User: The target is hydrogenase maturation factor HypA from Fibrobacter sp.
Target sequence: MHEHHAVQNLVNQAVEKAESKKVVKVCFGLGELVGFDDESIGLYFDQMKSGTLLEGATLEIKHYLPKLQCKDCSLIFEDPDRKFICPSCSSTSLSLKSGKEFFLESIETE
Starting antibody Fv: VH: EVQLQESGPSLVKPSQTLSLTCSVTGDSIFSDDLSWIRKFPGNKLEYMGYIILADEPYYHPSLKSRISITRDTSKNQHYLQLSSVTTEDTATYYCANGDERYWGEGTLVTVSA VL: DIVLTQSPATLSVTPGDSVSLSCRASQSVSIFLHWYQQKSHESPRLLIKYAKRLESGIPSRFSGSGSGTDFTLSINSVETEDFGMYFCQQSSTLPFTFGGGTKLEIK

The two are predicted to dock like this:
């Protein structure tokens, strides 16, 4: 449900970036900690593309692993298994460097 | 499990600012996203707004001039402020998380002179 | 704003009956229609997302159908714990809006 506003923003960006050209493909970047699901994003994209330069465009969603920083030892690391434990010092005192983003990665025009 | 609890005053005078806190506890890795929903007398529900990601919050257009939804991720707390309240703002206020899967118990706020 | 009209306002049934609750939208909401249950003195409980997606932990006697403007929540063989209020909510267009509710009560 909350994907609505986020998808609308990226659709608007894609239409603007298209510069009046018909779009054939859109790629969104999705940080894995955002909590949006691909099906919901796709449903909103299909609704919002209708009647725009995105009509008939396909959607690709590229997933990005979380990147964390240990507050105790300052190590920056990816956490593909979502363990939330520093691999160097076993601390659970972590800050998020990236992985909570949702953005327009690219478009392809005719 | 995620648990949510609303807190704040149960009685607010007209023209004052209603301020509520939602405390999020449990094993949620997505505790940063939260919605505020209120239920008026007579079972009418209103979706007040929500905040997700690092983006600016979304607000219901009828509330946009009076509402603020903010968060403190270090405390796992979210805040609702509604300024210039009237008796029409009397409602049970809920916070909700996880695409509305998890709800707080709700808190009744009465606006009365 | 999209208006959701729920009917009937009240539905009186005996446990074991099968029932259908209607939600009609003032304009198409596609499949972006969700159903909630709220029992007395409880918080709302999400039952169904996107017209027909049953949420985890919700009994299989609940089902949803419809698209566009006409939606139905069905309860096959009502149990005593099912009595309460039922609300539909749309997420197709901001602001998100709720229906006025249907009260399911014991006959």
């Amino acid at each position: 449900m909350h994907e609505h506003h986020a998808v609308q923003n990226l659709v608007n960006q894609a239409v603007e970036k298209a510069e009046s050209k018909k779009v054939v493909k859109v790629c969104f970047g999705l940080g894995e900690l955002v909590g949006f699901d691909d099906e919901s994003i796709g449903l909103y994209f299909d609704q919002m593309k209708s009647g725009t330069l995105l009509e008939g465009a396909t959607l690709e969603i590229k997933h990005y692993l979380p990147k964390l920083q240990c507050k105790d030892c300052s190590l920056i690391f990816e956490d593909p298994d979502r363990k939330f434990i520093c691999p160097s010092c076993s601390s659970t005192s972590l800050s998020l460097k990236s992985g909570k983003e949702f953005f327009l990665e690219s478009i392809e025009t005719e | 499990e995620v648990q949510l609890q609303e807190s704040g005053p149960s009685l607010v005078k007209p023209s004052q600012t209603l301020s509520l806190t939602c405390s999020v506890t449990g094993d949620s890795i997505f505790s940063d996203d939260l919605s505020w929903i209120r239920k008026f007398p007579g079972n009418k529900l209103e979706y007040m707004g929500y905040i997700i990601l690092a983006d600016e919050p979304y607000y219901h257009p009828s509330l946009k001039s009076r509402i603020s939804i903010t968060r403190d991720t270090s405390k796992n707390q979210h805040y609702l402020q509604l300024s210039s309240v009237t008796t029409e703002d009397t409602a049970t206020y809920y916070c909700a998380n996880g695409d509305e899967r998890y709800w707080g118990e709700g808190t009744l706020v009465t606006v009365s002179a | 704003d999209i208006v959701l009209t729920q009917s009937p306002a009240t539905l009186s049934v005996t446990p074991g009956d099968s029932v259908s609750l209607s939600c009609r939208a003032s304009q198409s909401v596609s499949i972006f229609l969700h159903w909630y249950q709220q029992k007395s003195h409880e918080s709302p409980r999400l039952l169904i997302k996107y017209a027909k997606r049953l949420e985890s932990g919700i009994p299989s006697r609940f089902s949803g159908s419809g698209s566009g403007t006409d939606f139905t929540l069905s309860i096959n063989s009502v149990e005593t714990e099912d009595f309460g209020m039922y609300f539909c909510q749309q997420s197709s267009t901001l602001p998100f809006t709720f229906g006025g509710g249907t009260k399911l009560e014991i006959k």

Model: All structures and binding effects here are computed, and none has been tested experimentally.

User: With sequential numbering, H: and L: for the antibody chains and no prefix for the target, what do H:Ser35 to Thr, H:Tyr50 to Pro and L:Ser91 to Thr do?

Model: Computed binding goes down. H:Ser35 in CDR-H1 gives up its hydrogen bond to His2, and proline in CDR-H2 loses the tyrosine's packing against His2 and His5. L:Thr91 in CDR-L3 preserves the Met1 and Tyr44 contacts, so the heavy-chain substitutions seem likelier causes.

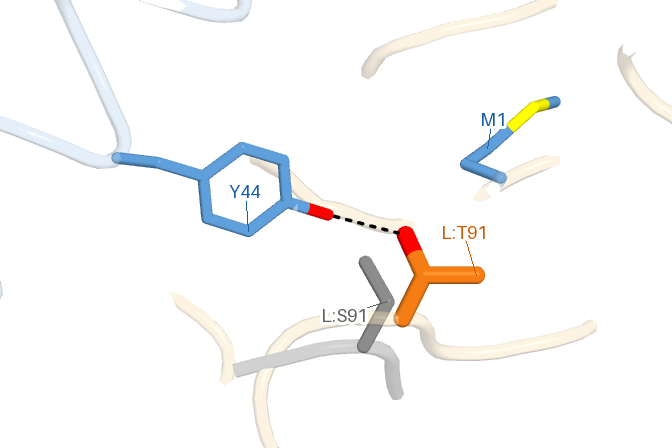
L:Ser91 to Thr beside Met1 and Tyr44, with the old side chain gray, the new one orange and target residues blue. Only one of the repeated predictions is pictured each time, with dashes for its possible hydrogen bonds; a bond that most other predictions lack is treated as absent in the text.

User: What about H:Ile29 to Phe, H:Tyr50 to Ser and H:Leu53 to Trp?

Model: The set is predicted to be tolerated, but is not kept. H:Phe29 in CDR-H1 adds Leu96 to the existing Phe84 contact, while H:Ser50 sheds the histidine packing. H:Trp53 in CDR-H2 trades Val34 and Phe36 for Asn9 and Glu101. Gains and losses may cancel.

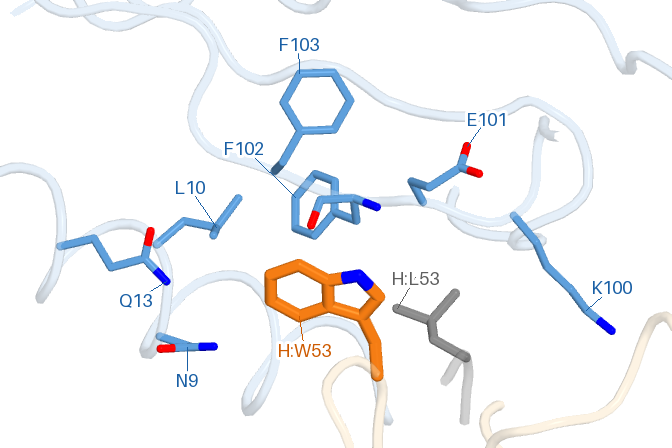
H:Leu53 to Trp, with Asn9, Glu101 and Phe102 among the nearby residues.

User: And H:Ser35 to Glu alone?

Model: Computed binding holds level, so the start remains the running best. Glutamate loses serine's hydrogen bond to His2, and several neighbors also release that histidine. This bond appears dispensable.

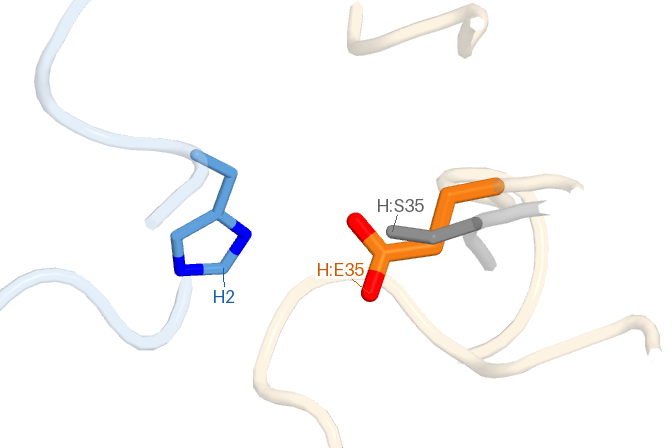
H:Ser35 to Glu near His2.

User: How do H:Ile29 to Phe, H:Ile52 to Tyr and H:Asp99 to Thr fare?

Model: They are predicted to boost binding and become the running best. H:Phe29 extends beyond Phe84 to Leu33, Leu68 and Leu96, a hydrophobic patch suited to a ring. H:Tyr52 in CDR-H2 keeps Phe36 and exchanges His2 for His5 and Ala6. In CDR-H3, H:Thr99 forgoes aspartate's hydrogen bonds to the Met1 and His2 backbone, but meets Phe36 and removes a negative charge near Glu3. Any of these could contribute.

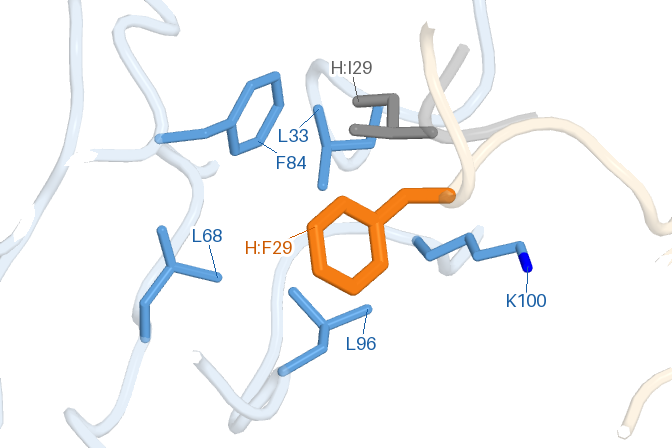
H:Ile29 to Phe among Leu33, Leu68, Phe84, Leu96 and Lys100, with the old binder overlaid on the new pose.

User: What happens with H:Gly98 to Ser?

Model: This CDR-H3 substitution is predicted to be tolerated, though glycine stays. The backbone hydrogen bond with His2 survives, and the small side chain rests against that residue.

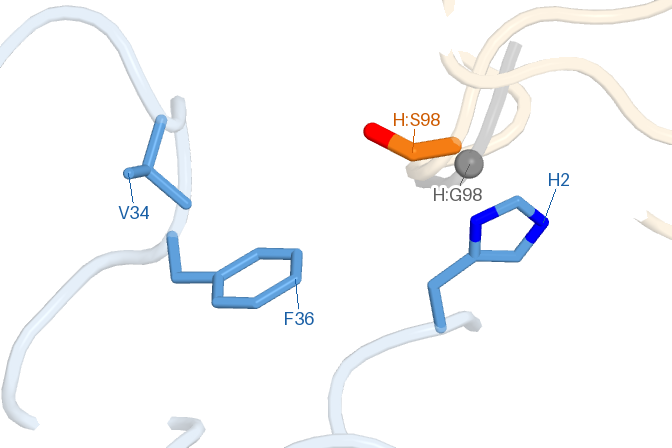
H:Gly98 to Ser beside His2, Val34 and Phe36.

User: And H:Phe30 to Ile, H:Gly98 to Tyr and L:Tyr50 to Ser?

Model: Computed binding goes down sharply. H:Tyr98 loses the backbone bond with His2, perhaps because it is too bulky. L:Ser50 in CDR-L2 still hydrogen-bonds to Ser40 but no longer covers Leu43 and Tyr44. In CDR-H1, H:Ile30 replaces glancing contacts with a backbone bond to Lys100. The blame cannot be assigned to one substitution.

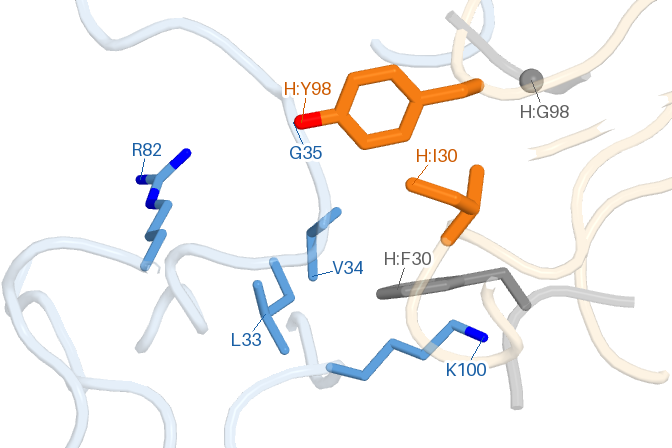
H:Gly98 to Tyr and H:Phe30 to Ile near Leu33, Val34, Gly35 and Lys100, with the old binder overlaid on the new pose.

User: What does L:Tyr50 to Ile do?

Model: Computed binding is essentially unchanged, and so is the running best. Isoleucine lies against Glu39 and Leu43, giving up Tyr44 and the Ser40 hydrogen bond. Nonpolar bulk may be enough here.

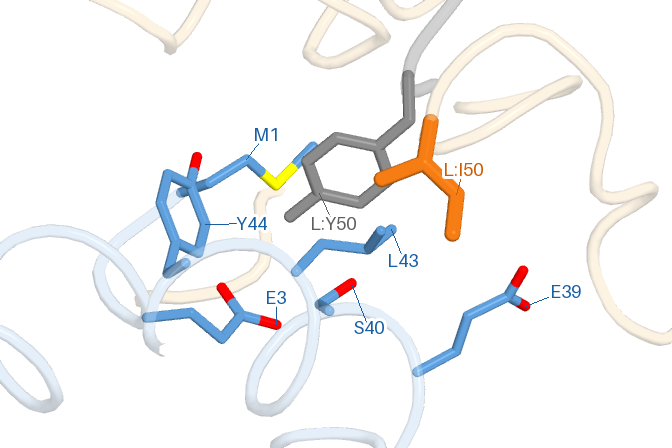
L:Tyr50 to Ile near Glu39, Ser40, Leu43 and Tyr44.

User: How about H:Ser31 to Met?

Model: It is predicted to be tolerated, without being adopted. Either side chain at this CDR-H1 position only grazes Lys100, so the extra length finds no new partner.

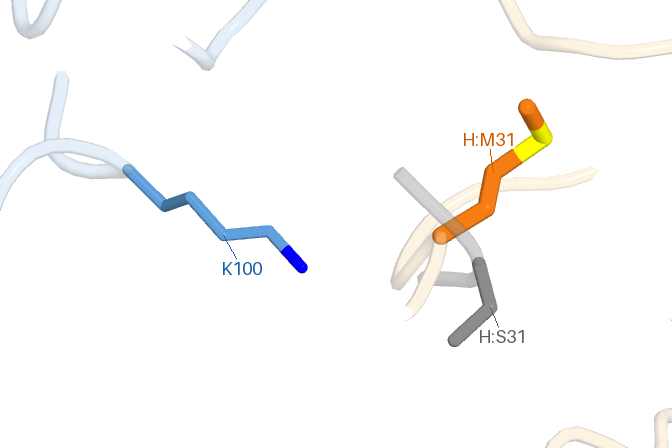
H:Ser31 to Met near Lys100.

User: And H:Tyr50 to Trp?

Model: Computed binding stays about the same, and tyrosine is retained. Tryptophan also lies against His2 and His5. The hydrogen bond to His5 disappears, possibly offset by a new one from H:Asp33 to His2.

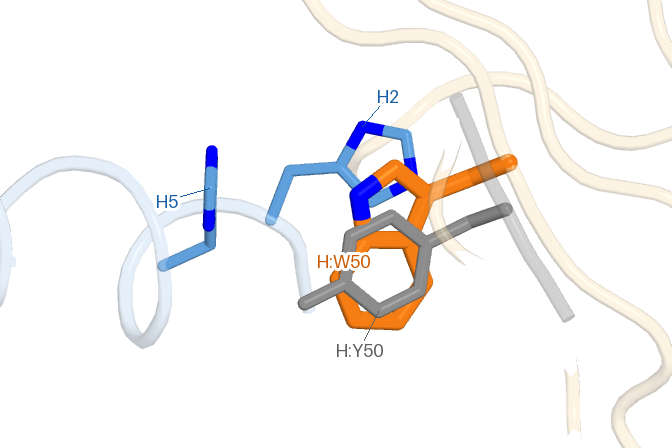
H:Tyr50 to Trp beside His2 and His5.

User: What follows from H:Phe29 to Leu, H:Gly98 to Asp and L:Phe32 to Leu?

Model: Together they are predicted to be severely damaging. H:Leu29 no longer reaches Leu33 or Leu68, H:Asp98 loses the His2 backbone bond, and L:Leu32 in CDR-L1 holds Leu43 and Tyr44 but drops Gln47. Smaller hydrophobes and a poorly placed charge may all play a part.

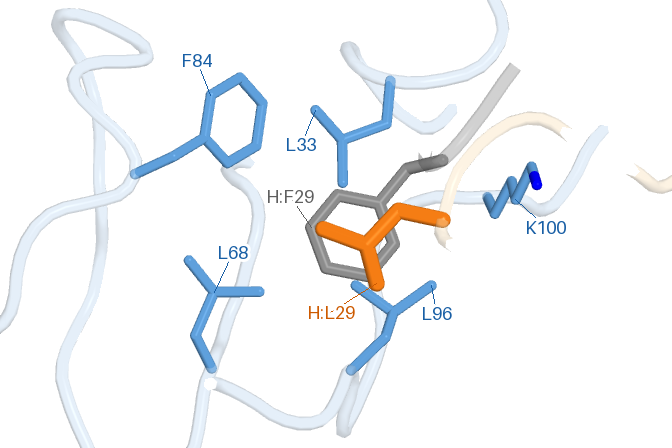
H:Phe29 to Leu among Leu33, Leu68, Phe84, Leu96 and Lys100.

User: What about H:Asp32 to Glu, L:Ser91 to Ala and L:Ser92 to Ala?

Model: These are predicted to diminish binding. H:Glu32 in CDR-H1 maintains the Lys100 salt bridge, and both CDR-L3 alanines keep their backbone bonds, to Tyr44 and His4 respectively. The visible loss is the hydrogen bond from the L:Ser91 hydroxyl to Tyr44, a plausible but unisolated cause.

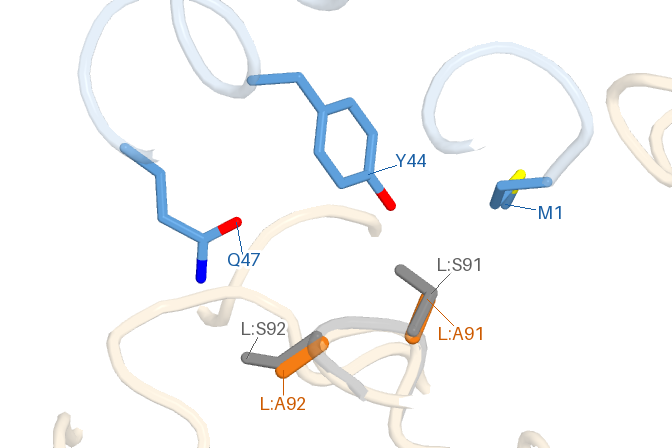
L:Ser91 to Ala and L:Ser92 to Ala near Met1, Tyr44 and Gln47.

User: And H:Tyr52 to Phe, H:Thr99 to Ser and L:Phe32 to Leu?

Model: Computed binding goes down. H:Phe52 shifts from His5 to Val34, and neighboring hydrogen bonds to His5 vanish. H:Ser99, lacking threonine's methyl, leaves Phe36, while L:Leu32 again misses Gln47. Each trims a side chain, which may loosen the fit.

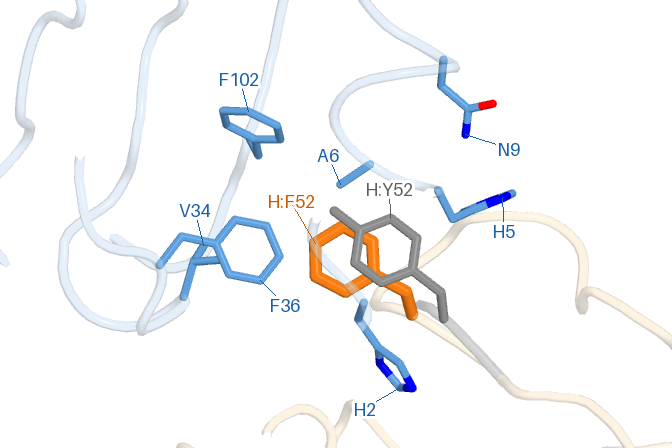
H:Tyr52 to Phe near His5, Ala6, Val34 and Phe36.

User: How do H:Asp55 to Gly, H:Glu100 to Asp and L:Tyr50 to Met turn out?

Model: The combination is predicted to be advantageous and becomes the running best. Flexible L:Met50 covers Ser40, Leu43 and Tyr44 without tyrosine's hydrogen bond. The shorter H:Asp100 in CDR-H3 still bonds to the Met1 backbone and now also nestles against that residue. H:Gly55 in CDR-H2 surrenders hydrogen bonds to His5 and Asn9. Elsewhere, H:Phe29 reaches Leu94 and H:Asp33 bonds to His2, so the gain may reflect a broader resettling.

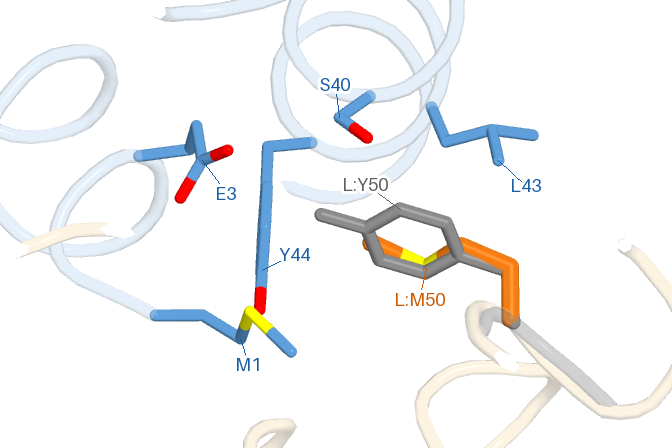
L:Tyr50 to Met beside Ser40, Leu43 and Tyr44.

User: What does H:Ile51 to Ser do?

Model: It is predicted to diminish binding greatly. Both residues merely brush His2, so direct contact does not explain it. Isoleucine may brace CDR-H2 from within: without it, H:Tyr52 moves from Phe36 to Asn9, and the bonds from H:Asp33 to His2 and H:Phe30 to Lys100 disappear.

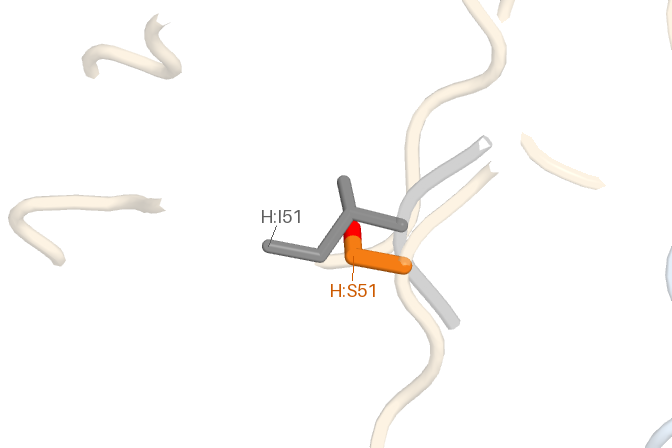
H:Ile51 to Ser, with no target residue close enough to be drawn.

User: And H:Ala54 to Asn?

Model: Computed binding goes up, making this the running best. Alanine has no stable target contact, and asparagine only skims Asn9. Nearby H:Glu56 gains a hydrogen bond to His5, suggesting an indirect effect through CDR-H2.

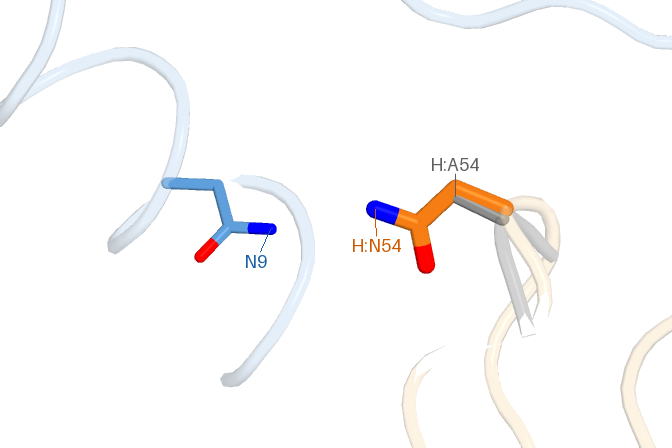
H:Ala54 to Asn near Asn9.

User: Which design is best overall, and what does this target want?

Model: That last design is best, with a confidently modeled interface and predicted binding far above the start. It carries H:Phe29, H:Tyr52, H:Asn54, H:Gly55, H:Thr99, H:Asp100 and L:Met50.
Final sequence: VH: EVQLQESGPSLVKPSQTLSLTCSVTGDSFFSDDLSWIRKFPGNKLEYMGYIYLNGEPYYHPSLKSRISITRDTSKNQHYLQLSSVTTEDTATYYCANGTDRYWGEGTLVTVSA VL: DIVLTQSPATLSVTPGDSVSLSCRASQSVSIFLHWYQQKSHESPRLLIKMAKRLESGIPSRFSGSGSGTDFTLSINSVETEDFGMYFCQQSSTLPFTFGGGTKLEIK

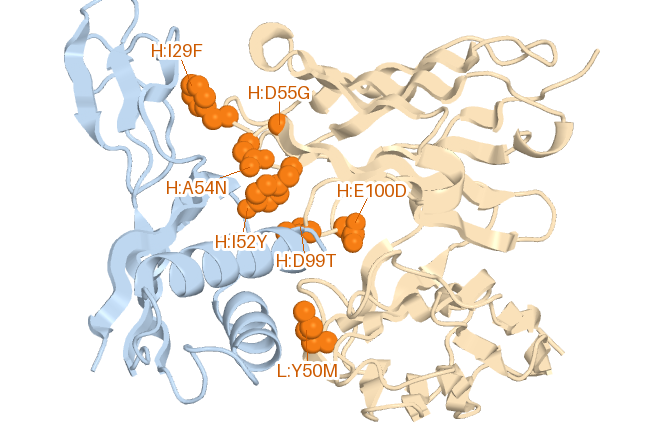
The final complex, with the target pale blue, the binder pale orange and side chains that differ from the start as orange spheres.

The predictions favor surrounding the target's N-terminus, with H:Asp100 bonding to the Met1 backbone, small H:Gly98 or serine against His2, and H:Tyr50 and H:Tyr52 flanking His2 and His5. They favor an aromatic H:Phe29 on the patch around Phe84, neutral H:Thr99 beside Phe36, and L:Phe32 with nonpolar bulk such as L:Met50 over Leu43. The hydroxyl of L:Ser91 serves Tyr44, polar H:Asn54 suits the edge near Asn9, and salt bridges join H:Asp32 to Lys100 and L:Lys49 and L:Arg53 to the target's acidic residues.

The clearest thing to avoid is replacing H:Ile51 with a small polar residue. On evidence from combined substitutions only, the predictions also disfavor tyrosine or aspartate in place of H:Gly98, proline for H:Tyr50, shrinking L:Phe32 and removing the hydroxyl of L:Ser91.